# Design review: a minibinder for a Chloroflexota mRNA-degrading endonuclease

Target, the endonuclease or possibly one domain of it: MTECPDRGDLITCYFGDTSGHEQSGYRRALVLSPIVINYPSHLAIVCPTTNQKRGYPFEVDIPEGLKVTGVILVNQLRTVDWSSRNVEIIDHLPKYELSKVQSLIAKLIF

Starting binder, 85 residues: GEREKLYFFLMFLPGNDPELMEKAAKKFLKKMSKKEIKEVIREFFSYIKNKEDKKYIIEEAAENAKDNPDARKMVELMKEVLKEQ

Modelled complex:
């Protein structure tokens, strides 16, 4: 079932490059941009997640009990075309952790 | 650079945090000309084919800007770009 992702969704997304210079593959990520932007643009801003916690200040812990584990890498945000990358929505980040991510984005980007 | 940051800011519009929106808008208006800001807005809108969807995005941005002056100015620039199309 293909659905447009919304702010707070935890997704799997294909990060492939047909140019052949980088490894491709499915990555888990948090969606940051809202559906009102994502749907008409076919784009979304995402932050990847990882199970390899390093303890850096730009890491936000994913709470227990979700289908995604580990940390959100807030400094690695990027824009993706969700409609062409085989996006699957697999969980949703609670408000508290999403709020922490948004606060870090403000400090890092703006 | 500042163009990429403004592009990400536009992708967060409409945002849920009016203080963040105002702080970011103030920064961009100090560091970029209106011409440069409008160029980035045009690039952002190039990914959105439907004019009505662009209008809806602007309306959501205006609601999130509330009475904040720099956020409102950014919304006015978005409206100016829409009128050109």
């Amino acid at each position: 079932m293909t659905e447009c992702p919304d702010r707070g969704d935890l997704i799997t997304c294909y990060f492939g490059d047909t140019s052949g210079h980088e490894q491709s593959g499915y990555r888990r990520a948090l969606v940051l941009s809202p559906i009102v932007i994502n749907y008409p643009s076919h784009l979304a801003i995402v932050c990847p997640t990882t199970n390899q916690k390093r303890g850096y200040p730009f890491e936000v812990d994913i709470p227990e009990g979700l289908k995604v584990t580990g940390v959100i890498l807030v400094n690695q945000l990027r824009t993706v075309d969700w409609s062409s990358r085989n996006v699957e929505i697999i969980d949703h980040l609670p408000k508290y952790e999403l709020s922490k991510v948004q606060s870090l984005i403000a400090k890092l980007i703006f | 650079g500042e163009r990429e940051k403004l592009y990400f800011f536009l992708m967060f519009l409409p945002g849920n945090d009016p203080e963040l929106m105002e702080k970011a808008a103030k920064k961009f208006l100090k560091k970029m000309s209106k011409k440069e800001i409008k160029e980035v807005i045009r690039e952002f809108f190039s990914y959105i084919k439907n004019k009505e969807d662009k209008k809806y995005i602007i309306e959501e941005a205006a609601e999130n800007a509330k009475d904040n002056p720099d956020a409102r100015k950014m919304v006015e620039l978005m409206k100016e770009v829409l009128k050109e199309q």

The site on the target is largely hydrophobic. It spans the loop and helix from Leu32 to Ser41, the strand from Leu43 to Ile45, and the C-terminal stretch ending in Ile109 and Phe110, with Arg7 and Thr79 nearby. All structures and outcomes here come from computation, not experiment. Each variant is built on and compared with the reference, the best design up to that point.

## 1. Leu20Gln

Binder Leu20, in helix 2, rests against target Ala106 and Phe110. With Leu20Gln installed, the design is predicted to be a superior binder, and it becomes the reference. Gln20 only grazes Ala106, while binder Phe8 gains contact with target Ile109. A polar residue may suit this position by letting helix 1 settle closer.

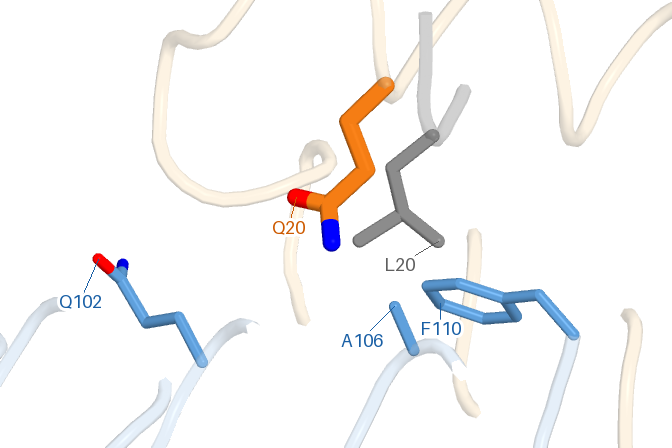
Leu20Gln near target Gln102, Ala106 and Phe110, with the old side chain gray, the new one orange and target residues blue. Dashes in these pictures mark polar contacts in a single prediction; the text goes by what most predictions agree on, which may be fewer bonds.

## 2. Asn64Arg

Binder Asn64, in helix 4, has no lasting contact with the target. Following Asn64Arg, the modelled complex is about equally stable, and the reference stays. Arginine finds no steady partner either, which probably explains the indifference.

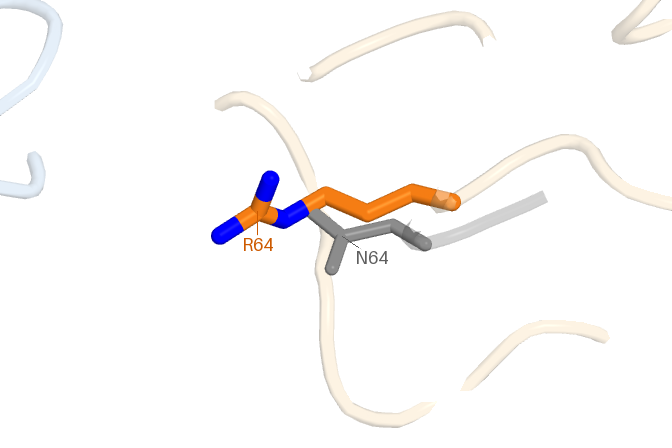
Asn64Arg, with no target residue close enough to draw.

## 3. Ala24Phe

Binder Ala24, in helix 2, lies against target Phe110. For the Ala24Phe variant, predicted affinity declines sharply, and alanine stays. No reliable binding mode emerges. The small methyl group probably leaves room for Phe110 that a second ring would fill.

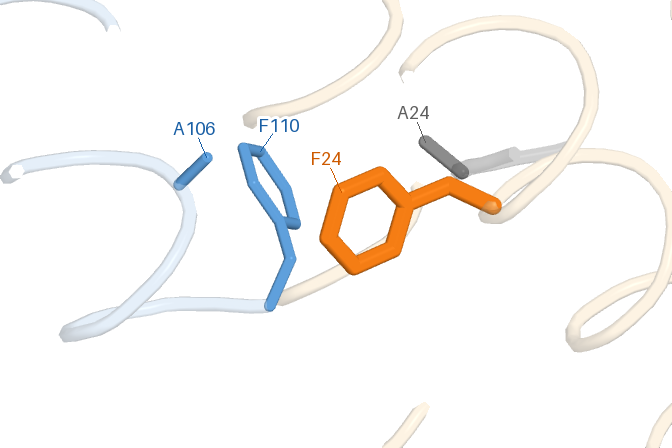
Ala24Phe beside target Ala106 and Phe110.

## 4. Pro14Glu

Binder Pro14, in the loop after helix 1, only brushes target Arg7 in the reference. With Pro14Glu installed, the binder is expected to be far inferior, and the change is dropped. The model cannot place it with confidence, despite the opposite charge nearby. Proline may matter mainly for holding the loop's shape.

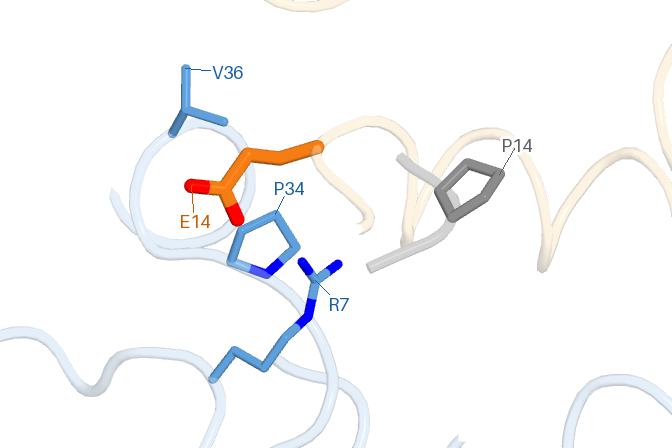
Pro14Glu laid onto the reference pose, with target Arg7, Pro34 and Val36.

## 5. Leu13Tyr

Binder Leu13, in the same loop, contacts target Ile37. Following Leu13Tyr, the complex is predicted to be less stable, so leucine remains. The variant's placement is uncertain. A rigid ring with a polar tip may fit this aliphatic patch less well.

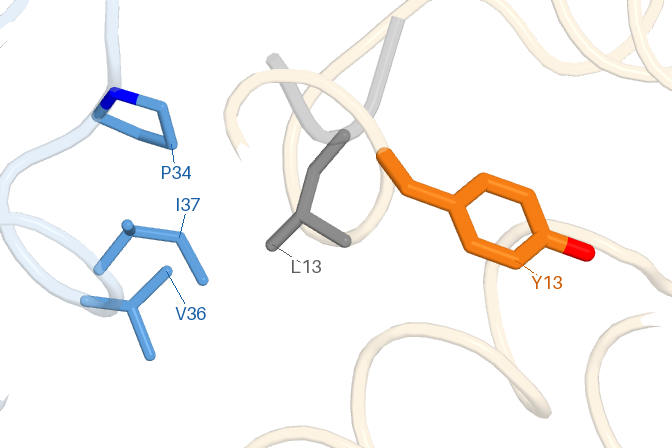
Leu13Tyr near target Pro34, Val36 and Ile37.

## 6. Lys27Trp

Binder Lys27, in helix 2, lies along target Phe110 and hydrogen-bonds to its backbone. For the Lys27Trp variant, computed affinity falls steeply, and lysine is kept. No dependable pose is found. Tryptophan probably cannot replace a flexible chain that offers both a nonpolar stem and a charged donor to the target's C-terminus.

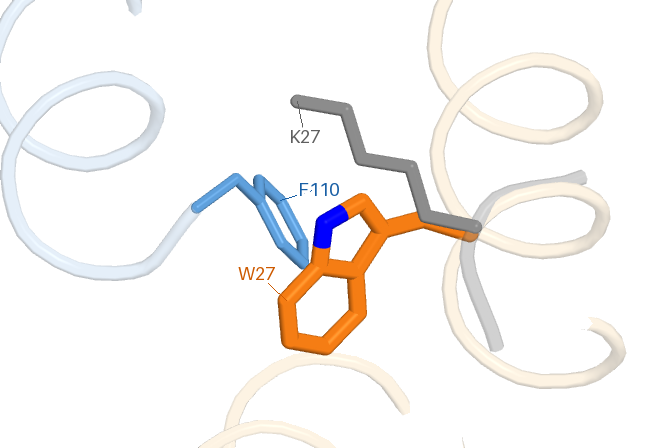
Lys27Trp beside target Phe110.

## 7. Tyr7Phe

Binder Tyr7, in helix 1, makes only glancing contact with target Leu43. With Tyr7Phe installed, the model predicts a superior binder, which becomes the reference. Phe7 now sits against Leu43, and binder Phe8 and Tyr47 gain contacts with target Leu77 and Ser41, respectively. Removing the hydroxyl probably lets the ring approach without burying a polar group.

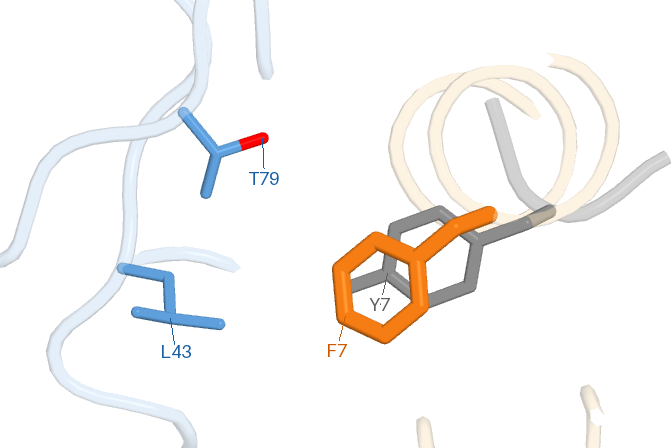
Tyr7Phe near target Leu43 and Thr79.

## 8. Asp53Glu

Binder Asp53, in helix 4, touches target Pro40. Following Asp53Glu, the modelled complex is much less stable, and aspartate stays. The binder has no well-defined placement. Since the charge is unchanged, the extra methylene is the likely problem, perhaps crowding Pro40 or disturbing the binder's own helix.

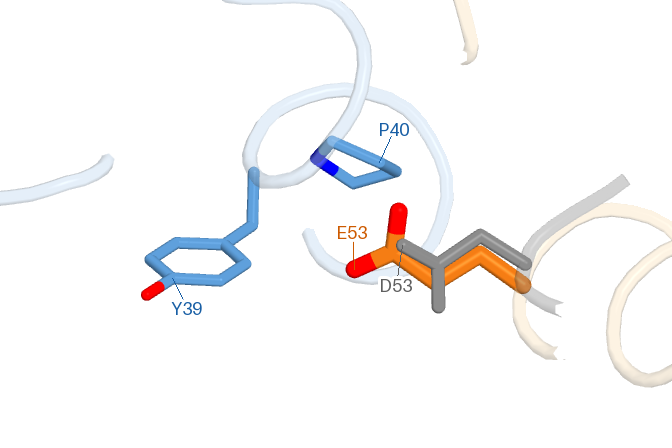
Asp53Glu near target Tyr39 and Pro40.

## 9. Leu10Phe

Binder Leu10, in helix 1, skims target Ile37. For the Leu10Phe variant, predicted affinity declines greatly, and the change is discarded. The binder shifts, and Phe10 merely brushes target Ile45. Binder Phe7 loses target Leu43, and binder Phe8 loses target Ile45 and Leu77. The larger ring appears to unseat helix 1.

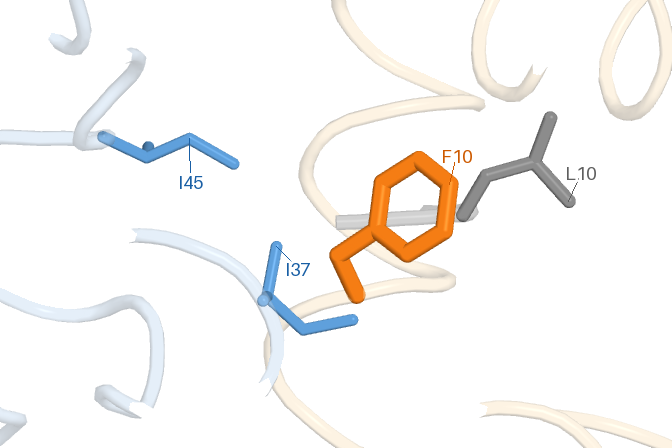
Leu10Phe with target Ile37 and Ile45.

## 10. Tyr47Trp

Binder Tyr47, in helix 3, rests on target Ser41 and Leu43. With Tyr47Trp installed, the binder is predicted to be far inferior, so tyrosine remains. Trp47 keeps Leu43 but loses Ser41, and the binder moves, giving up the same Phe7 and Phe8 contacts as in variant 9. The indole probably has the wrong shape to span both residues.

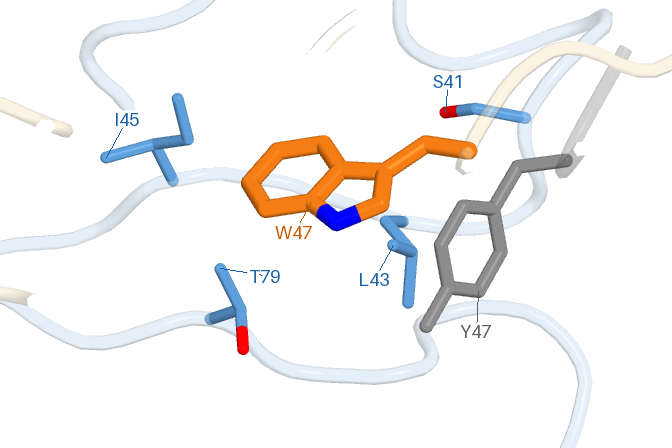
Tyr47Trp among target Ser41, Leu43, Ile45 and Thr79.

## 11. Phe12Leu

Binder Phe12, in helix 1, contacts target Leu32, Ile45 and Ile105. Following Phe12Leu, the complex is computed to be more stable, and this variant becomes the reference. Leu12 keeps Leu32 and Ile45 and trades Ile105 for Ser33. Its backbone also hydrogen-bonds to target Arg7, a bond present in the starting design but absent from the preceding reference. The smaller side chain may let the end of the helix sit closer.

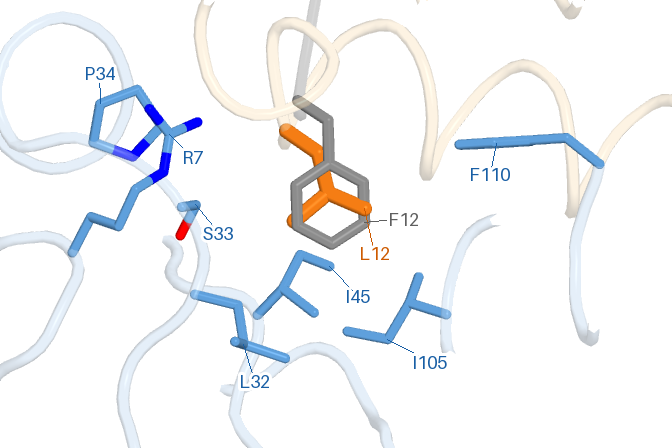
Phe12Leu among target Arg7, Leu32, Ser33, Pro34, Ile45, Ile105 and Phe110.

## 12. Lys5Tyr

Binder Lys5, in helix 1, leans on target Ile109. For the Lys5Tyr variant, predicted affinity holds roughly steady, and lysine stays. Tyr5 makes the same contact, suggesting that a ring serves about as well as lysine's nonpolar stem.

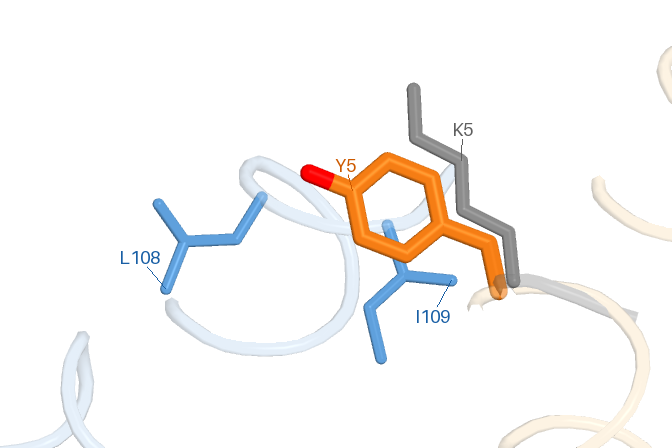
Lys5Tyr near target Leu108 and Ile109.

## 13. Ile48Trp

Binder Ile48, in the loop after helix 3, meets target Pro40 and Ser41. With Ile48Trp installed, the expected result is an inferior binder, and isoleucine is kept. Trp48 retains both contacts and adds target Ile37, so the contacts alone do not explain the decline. Its bulk may strain the loop.

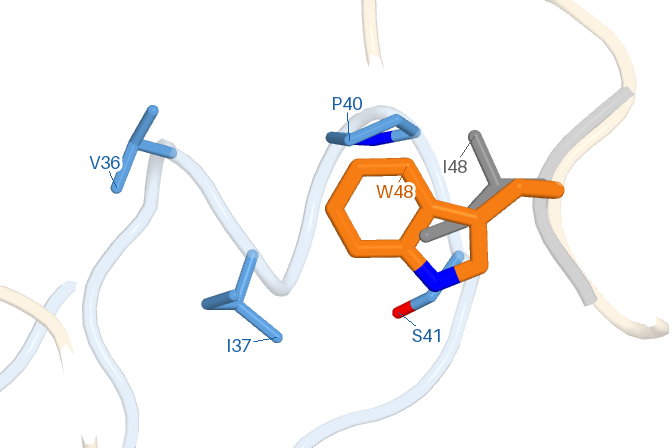
Ile48Trp beside target Val36, Ile37, Pro40 and Ser41.

## 14. Tyr47Leu

Binder Tyr47 spans target Ser41 and Leu43 in the reference. Following Tyr47Leu, the modelled complex is less stable, and the change is dropped. Leu47 reaches only Leu43, while binder Phe7 loses target Leu43 and binder Met11 loses target Ala44. Larger and smaller replacements both give up Ser41, suggesting that tyrosine's particular shape, and perhaps its hydroxyl, matters.

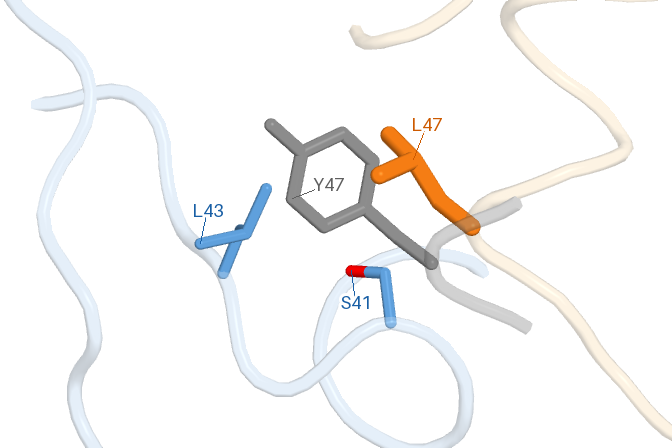
Tyr47Leu with target Ser41 and Leu43.

## 15. Ile57Leu

Binder Ile57, in helix 4, sits against target Ile37. For the Ile57Leu variant, computed affinity drops markedly, and isoleucine stays. Leu57 keeps Ile37 and adds target Val36, which leaves the loss unexplained. The different branching may upset packing within the binder.

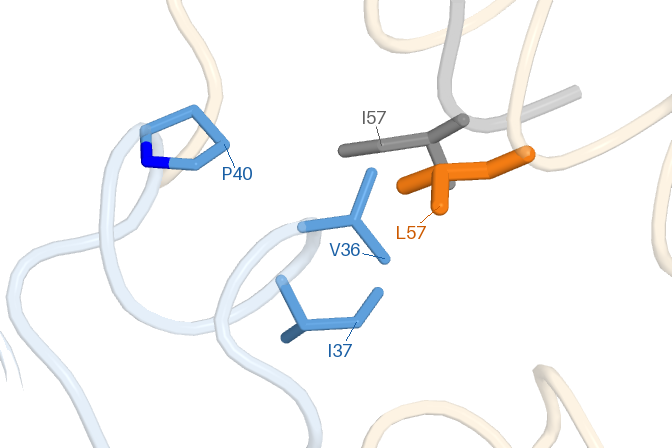
Ile57Leu near target Val36, Ile37 and Pro40.

## 16. Lys5Phe

Binder Lys5 still contacts target Ile109. With Lys5Phe installed, the binder is predicted to be roughly equivalent, and the reference is unchanged. Phe5 also rests on Ile109. Lysine, tyrosine and phenylalanine fare alike, so this contact probably needs only some nonpolar surface.

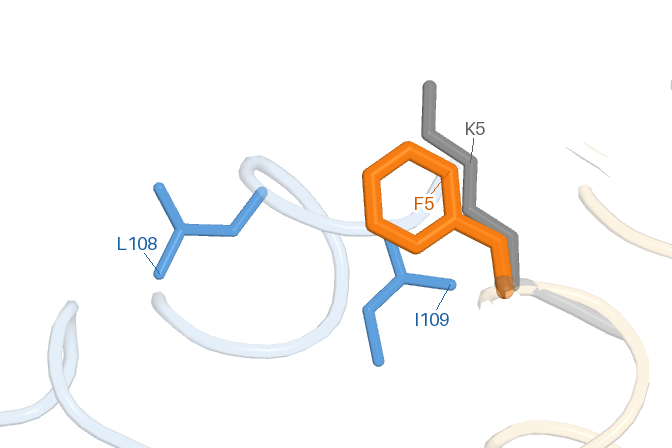
Lys5Phe near target Leu108 and Ile109.

## The best design

The best design is variant 11, carrying Tyr7Phe + Phe12Leu + Leu20Gln. It is predicted to bind far better than the starting design, and its interface is modelled with confidence.

Final binder: GEREKLFFFLMLLPGNDPEQMEKAAKKFLKKMSKKEIKEVIREFFSYIKNKEDKKYIIEEAAENAKDNPDARKMVELMKEVLKEQ

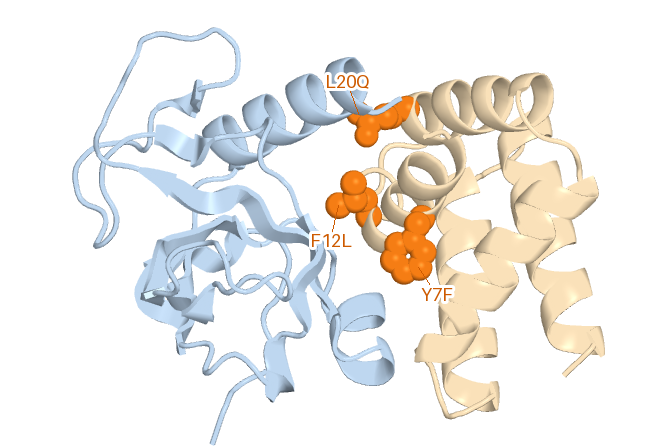
The final complex, with the target pale blue, the binder pale orange and the side chains that differ from the start as orange spheres.

## What this target wants

The predictions favor a close-fitting, nonpolar helix 1. Binder Phe7 covers target Leu43, Phe8 meets Ile45 and Ile109, and Met11 spans Ile37 and Leu43 to Ile45. At binder position 12, leucine is preferred to phenylalanine, with its backbone bonded to target Arg7.

Around target Phe110, the favored design has binder Phe9 and Phe28, a small Ala24, and Lys27 as a hydrogen-bond donor, with polar Gln20 beside target Ala106. Along target Val36 to Ser41, it uses binder Phe44, Tyr47, Ile48, Asp53, Tyr56 and Ile57. Of these, Phe9, Phe28, Phe44 and Tyr56 are untested, as are Phe8 and Met11.

The predictions argue against larger aromatics at binder positions 10, 13, 24, 27, 47 and 48, and against glutamate at 14. Leucine at 47 or 57 and glutamate at 53 are also disfavored, while positions 5 and 64 tolerate the changes tried. Overall, precise fit appears to matter more here than added bulk or extra contacts.